A nanobody against a PpiC domain-containing protein

The surface that the nanobody covered on this Bacillota PpiC domain-containing protein was built from strands, loops and short stretches of helix. It offered aromatic and aliphatic side chains, along with backbone groups available for hydrogen bonding.

Target sequence: MAFKKALECDEATDEELKNYYNEFKDEFSEPESRSASHILVDNEAKAKDIKAKIDKGEDFASLAKEHSACPSKANGGDLGTFHRGQMVKEFDDKVFSMNIGEISEPVKTQFGYHIIKLNKINEAKNKSFDEVKDEVRAHVMQIKQMNAFKKVIDSLKDKYKPEIFV

Starting nanobody: QVQLVESGGGLVQAGDSLRLSCAASGLTFSIPVMGWFRQAPGREREFVASIDLDGDTTYGTDSVKGRFAISRDNAKNTMYLQMNSLKPEDTAVYYCAASKNLLMLPRGGYWGQGTQVTVSS

Folding the sequences together gives this model.
């Protein structure tokens, strides 16, 4: 009863919400990402042959299904969407430098040689305060409740054994 | 939390076979991709093999391909590496790893502590 009442706190004000949002704005951003497909083969000559076939108009997904050593071959080489830093370094560095629709030269990684097709670029963006206001409120209220809890705990320490605080 | 535990390493003679196991625990679902990496003294960690839920495999180098066979038991969340015709150059610490995606294995996912394989001439 008394413990539960002591943990109650005031509602967050608009000023508190805006201050939190501005201080922690990166928390509400969406980082950049890419969607890409690839064909993985075990040597550079094979990768160059596949690149040449694609440049002549052969279907990327069909070549992936036929030649790729990666499980993604089952879906035409599609790797889905990923953020910078998630993929093996050489692949990641190349993908984030490519243009939409570009087909890479062979890229060497520890897995072999990749032919990469960039399907989509998603730029980084910040969500506006209005878009995330309820999320911001939840964070601010959690902090206010935690501070109320700490105040109760500190009050109990002062009441019983203040001299043992070193 | 997910833990990967390797076993089956040891000291063997050139030409011998070993079978490594990697047991995954702390999961409520099967991991999409599991794989083996190895690191010899003074060298960078290298990819050995991987296997997905459907049993599709990828092998790192030609010297490994044909001598090593990766498999998994999805019901036990356990992966195996059968290593045949072992050579002194296969001497390394073998690590198991698990991730959503083959290309994410090196920079993300879960890693075991490693098991030593030593092949004497």

Numbering runs sequentially along each chain, without an antibody scheme. Every structure and outcome here was computed, so predictions rather than experiments decided how each variant fared.

At the start, the binder's third binding loop, CDR3, lay across the target's Gly85 to Lys89 and Phe111. CDR2 reached the target's Ala69 and Pro71, while framework Phe47 met the target's Gln110 and Phe111. Each variant was made from the best design so far and compared with it.

The first edit was Gly108→Ser, in CDR3, where glycine had no steady contact with the target. Predicted affinity rose, and the serine was kept. It formed a hydrogen bond to the backbone of the target's Gln86, while the binder's Leu103 lost touch with the target's Leu79. The new bond may have helped, as may replacing a flexible glycine.

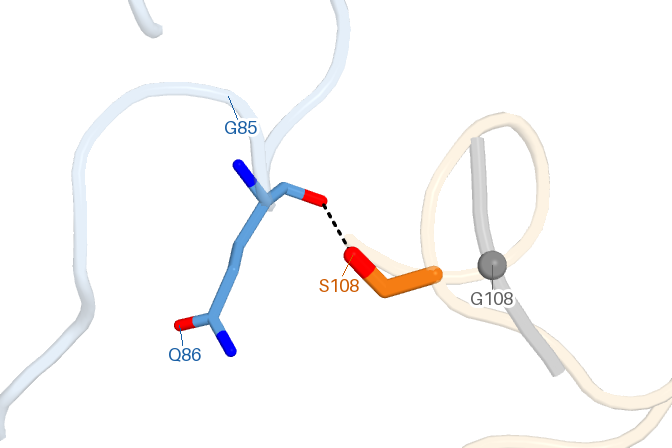
Gly108→Ser beside the target's Gly85 and Gln86, with the old side chain in gray, the new one in orange and target residues in blue. Each close-up shows one of several predicted models, with close polar atoms joined by dashes; the discussion ignores those that don't recur across predictions.

Ser108→Arg replaced that hydrogen-bonding serine with a long, charged side chain. The variant ranked worse. Arginine rested against the target's Gln86 without the bond. Contacts appeared elsewhere, including a salt bridge from the binder's Lys65 to the target's Asp42, but position 108 seemed to suit something smaller.

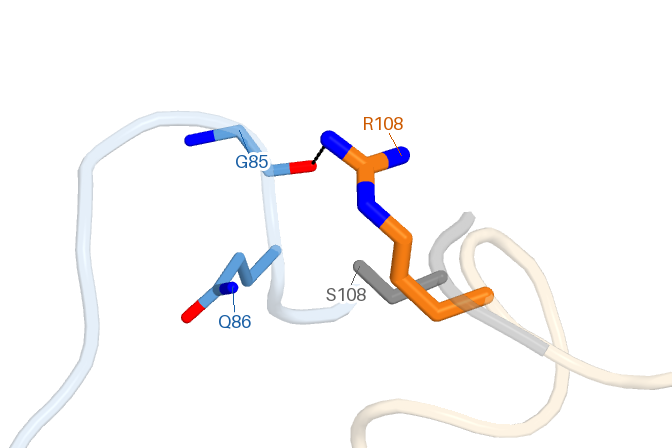
Ser108→Arg with the target's Gly85 and Gln86.

Ser108→Ala removed just the hydroxyl of the serine bonded to the target's Gln86. Predicted binding was about the same, and serine stayed. Alanine made no steady contact, so the hydrogen bond appeared dispensable. A small side chain less flexible than glycine may have been what mattered.

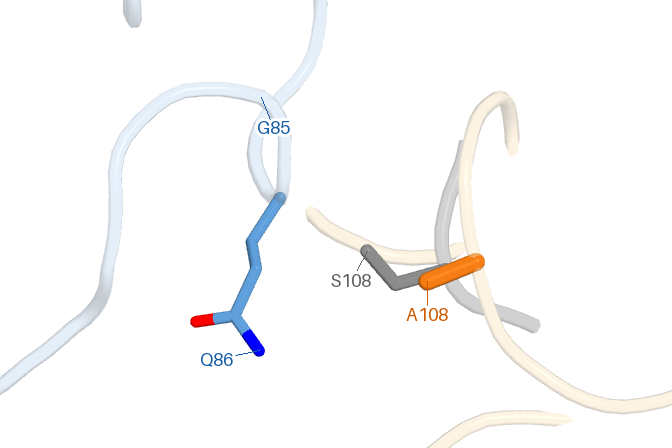
Ser108→Ala with the target's Gly85 and Gln86.

Lys100→Leu/Pro106→Gln changed two CDR3 residues. The lysine had only grazed the target's Thr81, whereas the proline sat against the target's Val88 and Phe111. The pair was predicted to weaken binding greatly. No reliable bound arrangement emerged. Losing the proline's nonpolar ring was a plausible cause, but the two edits could not be separated.

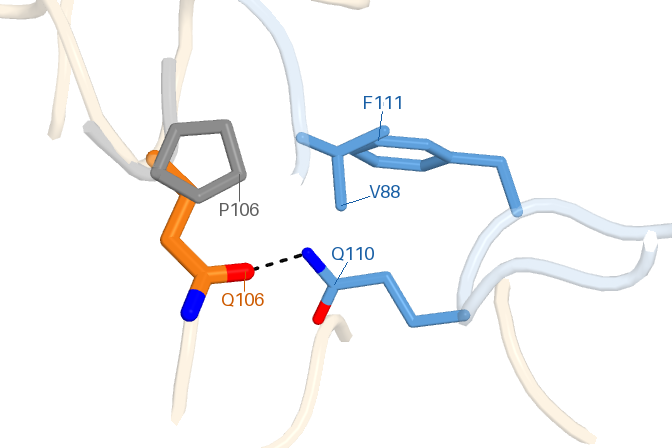
Pro106→Gln with the target's Val88, Gln110 and Phe111.

Pro106→Tyr/Arg107→Lys replaced the same proline and its neighbor. The arginine had hydrogen-bonded to the backbone of the target's Gly85 and Met87 and lain against Gly85, Val88 and Lys89. Predicted affinity fell steeply. The binder's placement became uncertain. Lysine keeps the charge but lacks arginine's broad hydrogen-bonding group, and tyrosine is far bulkier than proline, so either could have been responsible.

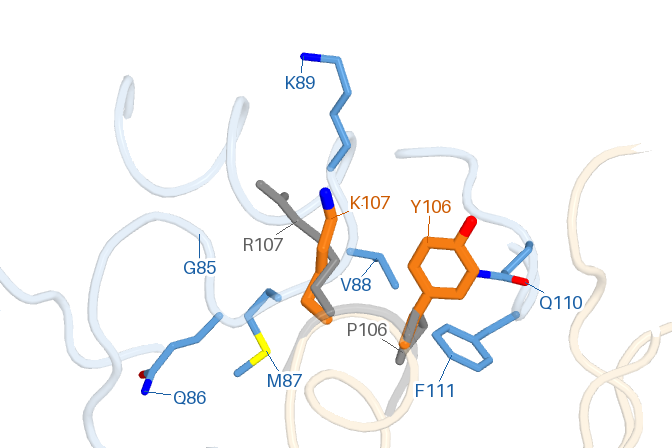
Pro106→Tyr/Arg107→Lys with the target's Gly85 to Lys89, Gln110 and Phe111.

Leu103→Arg altered a CDR3 residue nestled among the target's His38, Met87, Phe91, Phe111 and His114, its backbone hydrogen-bonded to that of the target's Val88. This was a far poorer predicted binder. It could not be placed with confidence, probably because a long, charged side chain was ill suited to that largely nonpolar pocket.

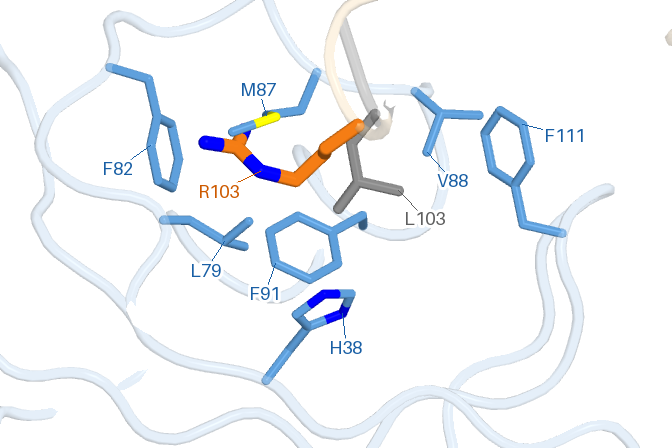
Leu103→Arg laid onto the earlier design's pose, with the target's His38, Met87, Val88, Phe91 and nearby residues.

Ser99→Gly changed a CDR3 residue with no steady target contact. The modelled interaction got stronger, and the edit was carried forward. Glycine made no contact either, but the binder's Phe37 now met the target's Phe111, Asp56 reached the target's Pro71, and Thr58 bonded to the backbone of the target's Ala69. Extra freedom at the loop's base may have let the binder settle differently.

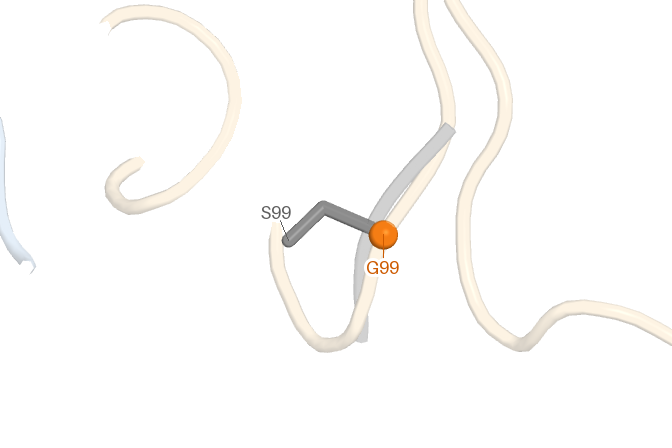
Ser99→Gly, with no target residue close enough to be drawn.

Met104→Gln replaced a CDR3 methionine lying against the target's Phe82, Gln86 and Met87. The edit was predicted to weaken binding. Of those partners, glutamine kept only Met87. Although similar in length, its polar amide was probably a poorer match for the aromatic ring than methionine's nonpolar end.

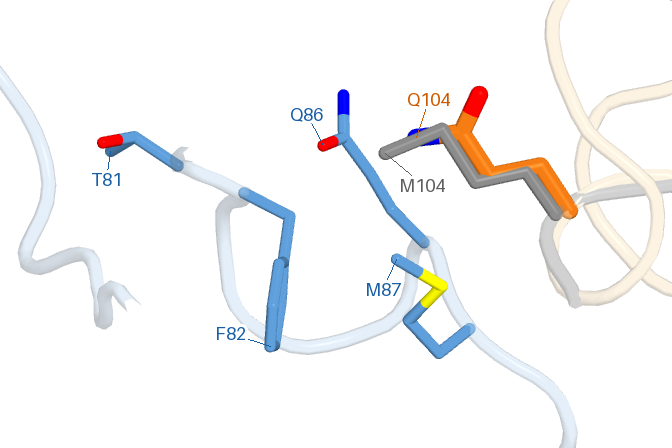
Met104→Gln with the target's Thr81, Phe82, Gln86 and Met87.

Leu103→Ile swapped the leucine in the pocket formed by the target's His38, Met87, Phe91, Phe111 and His114 for its isomer. Predicted affinity fell. Isoleucine retained all those partners and the backbone bond, and added contact with the target's Val88, so the contacts did not explain the loss. Branching nearer the backbone may have made the fit less comfortable.

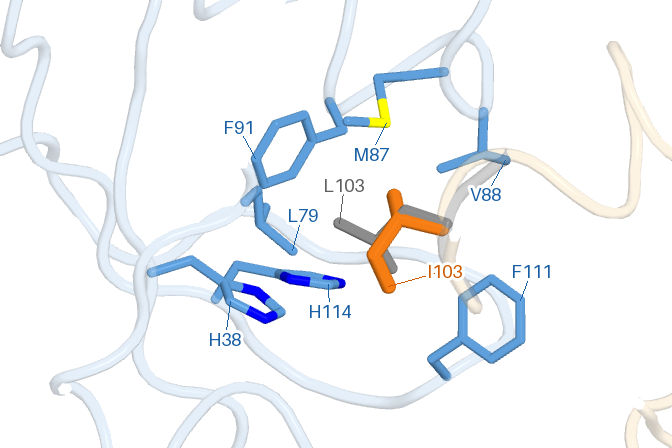
Leu103→Ile with the target's His38, Met87, Val88, Phe91 and nearby residues.

Pro106→Arg changed only the proline that rested on the target's Val88 and Phe111. The variant ranked far worse. No dependable pose was found, as with both earlier variants lacking this proline. Here the loss belonged to one position, suggesting that the compact ring both suited the nonpolar surface and held CDR3 in shape.

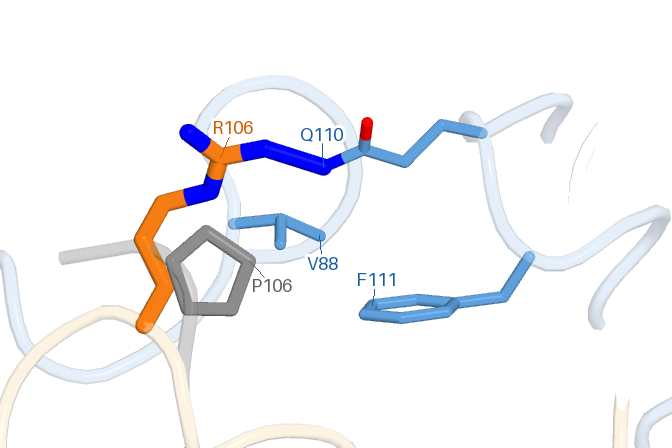
Pro106→Arg with the target's Val88, Gln110 and Phe111.

Asp56→Gly/Ser108→Thr combined edits in CDR2 and CDR3. The aspartate had touched the target's Pro71, and the serine had both contacted and hydrogen-bonded to the target's Gln86. Together they were predicted to strengthen binding, and both were kept. Glycine only brushed Pro71, threonine leaned on Gln86 without the bond, and the binder's Thr58 stopped packing against the target's Ala69. These contacts offered no clear explanation, and neither edit could be credited alone.

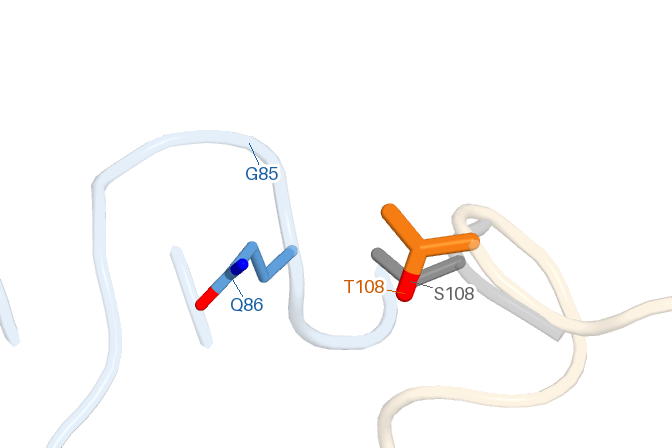
Ser108→Thr with the target's Gly85 and Gln86.

Pro32→Lys altered a CDR1 residue that had no stable contact with the target. The result was a better predicted binder and became the best design so far. Lysine also stayed clear of the target. However, the binder's Tyr59 gained contacts with the target's Leu40 and Ala69, and Phe47 gained a backbone hydrogen bond to the target's Gln110, while Thr58 lost its bond to Ala69. The effect was probably indirect, perhaps a shift in how the loops sat.

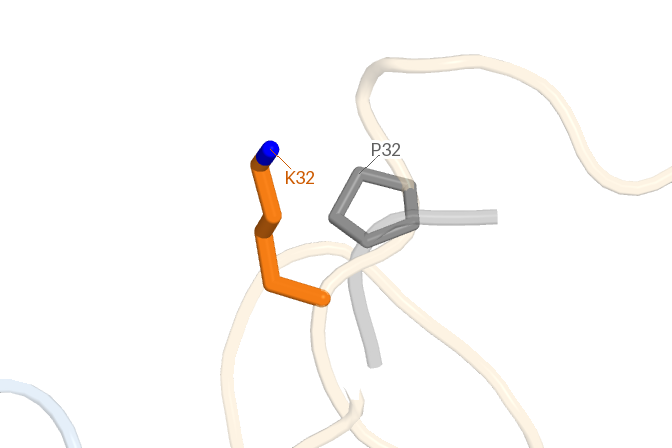
Pro32→Lys, with no target residue near enough to be drawn.

Leu102→Tyr enlarged a CDR3 residue that touched the target's Phe111. The modelled interaction got much weaker. Tyrosine reached the target's Leu40 and Cys70 as well as Phe111, but the binder's neighboring Leu103 lost contact with the target's His38. The larger ring may have won its contacts by nudging that leucine out of position.

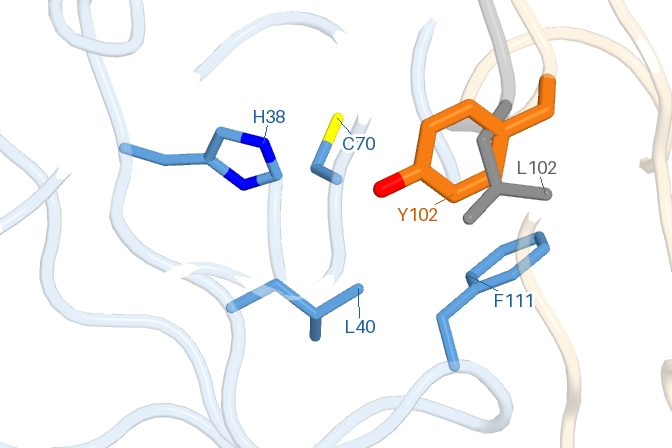
Leu102→Tyr with the target's His38, Leu40, Cys70 and Phe111.

Leu103→His replaced the pocket leucine, which by then touched the target's His38, Met87, Val88, Phe91 and His114. Predicted affinity dropped sharply. Histidine kept the backbone bond and reached the target's Phe111, but lost its packing against Val88 and Phe91. A flat, polar ring probably filled the pocket less well than leucine.

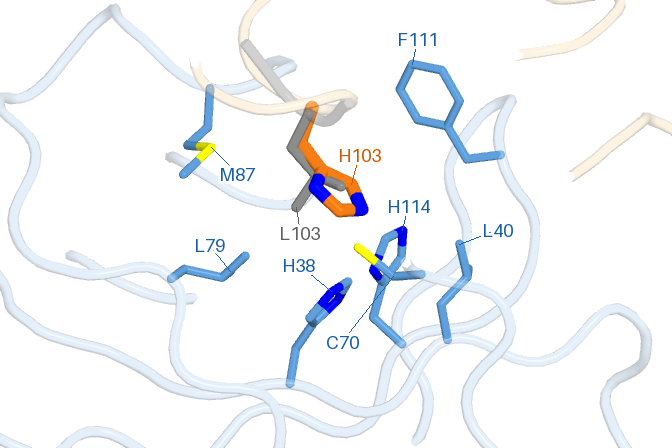
Leu103→His with the target's His38, Met87, Phe111, His114 and nearby residues.

Tyr59→Arg changed a CDR2 tyrosine that lay against the target's Leu40, Ala69 and Phe111 and hydrogen-bonded to the backbone of Phe111. This variant ranked worse. Arginine engaged only Ala69, touching it and bonding to its backbone. The binder's Asp62 no longer sat near the target's like-charged Asp42, but that relief apparently did not make up for losing the aromatic ring's contacts.

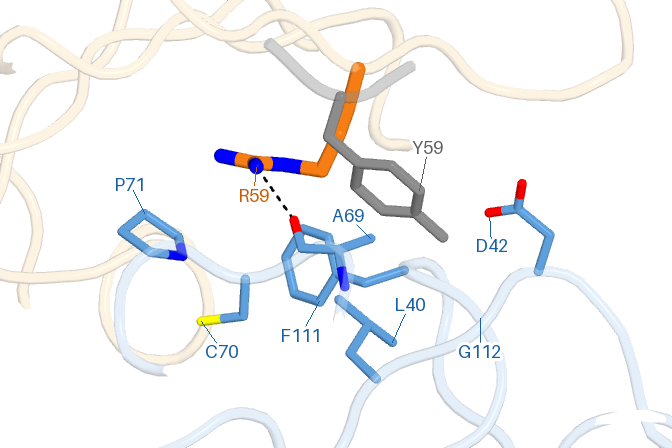
Tyr59→Arg with the target's Leu40, Asp42, Ala69, Phe111 and nearby residues.

Leu103→Pro replaced the leucine that filled the pocket and bonded through its backbone to the target's Val88. The edit was predicted to weaken binding severely. The complex had no trustworthy pose. Proline lacks a backbone amide hydrogen and has little reach, so it may have compromised both the bond and the pocket fit.

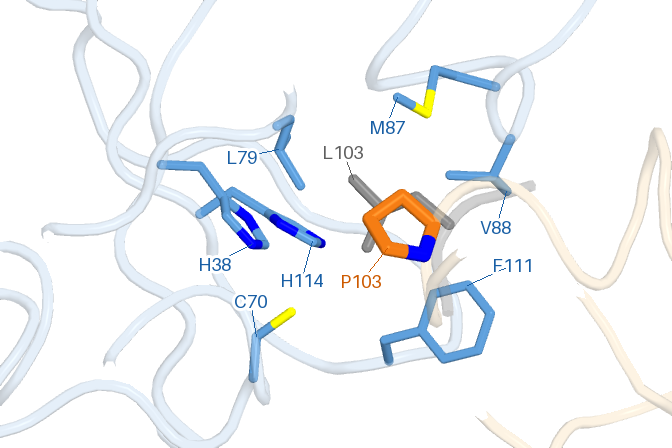
Leu103→Pro laid onto the earlier design's pose, with the target's His38, Met87, Val88, Phe111 and nearby residues.

The best design overall carried Pro32→Lys/Asp56→Gly/Ser99→Gly/Gly108→Thr. It ranked far better than the start, and its interface was predicted with confidence.

Final nanobody: QVQLVESGGGLVQAGDSLRLSCAASGLTFSIKVMGWFRQAPGREREFVASIDLDGGTTYGTDSVKGRFAISRDNAKNTMYLQMNSLKPEDTAVYYCAAGKNLLMLPRTGYWGQGTQVTVSS

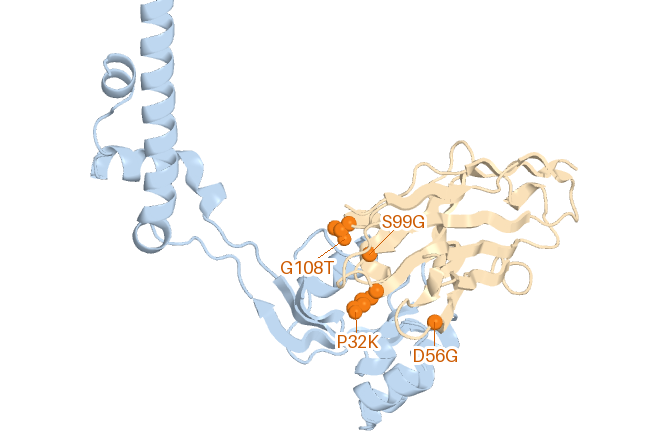
The whole final complex, with the target in pale blue, the binder in pale orange and side chains that differ from the start as orange spheres.

The predictions favored a binder anchored by leucine at 103, seated among the target's His38, Met87, Val88, Phe91 and His114 and bonded to the Val88 backbone. Around it they favored proline at 106 against the target's Val88 and Phe111, leucine at 102 against Phe111, and methionine at 104 over the target's Gln86 and Met87. The binder's Tyr59 and framework Phe37 and Phe47 supplied aromatic contacts around the target's Phe111. Arg107 bonded to the target's Met87 backbone, though it was never changed alone.

At the margins, the predictions favored a small residue other than glycine at binder position 108, glycine at 99 and lysine at 32, the latter two apparently acting indirectly. They argued against polar or charged replacements at 103, 104 and 106, a bulky ring at 102, arginine at 59 or 108, and even a change in branching at 103. On this surface, preserving the fit of the nonpolar core appeared to matter more than adding contacts.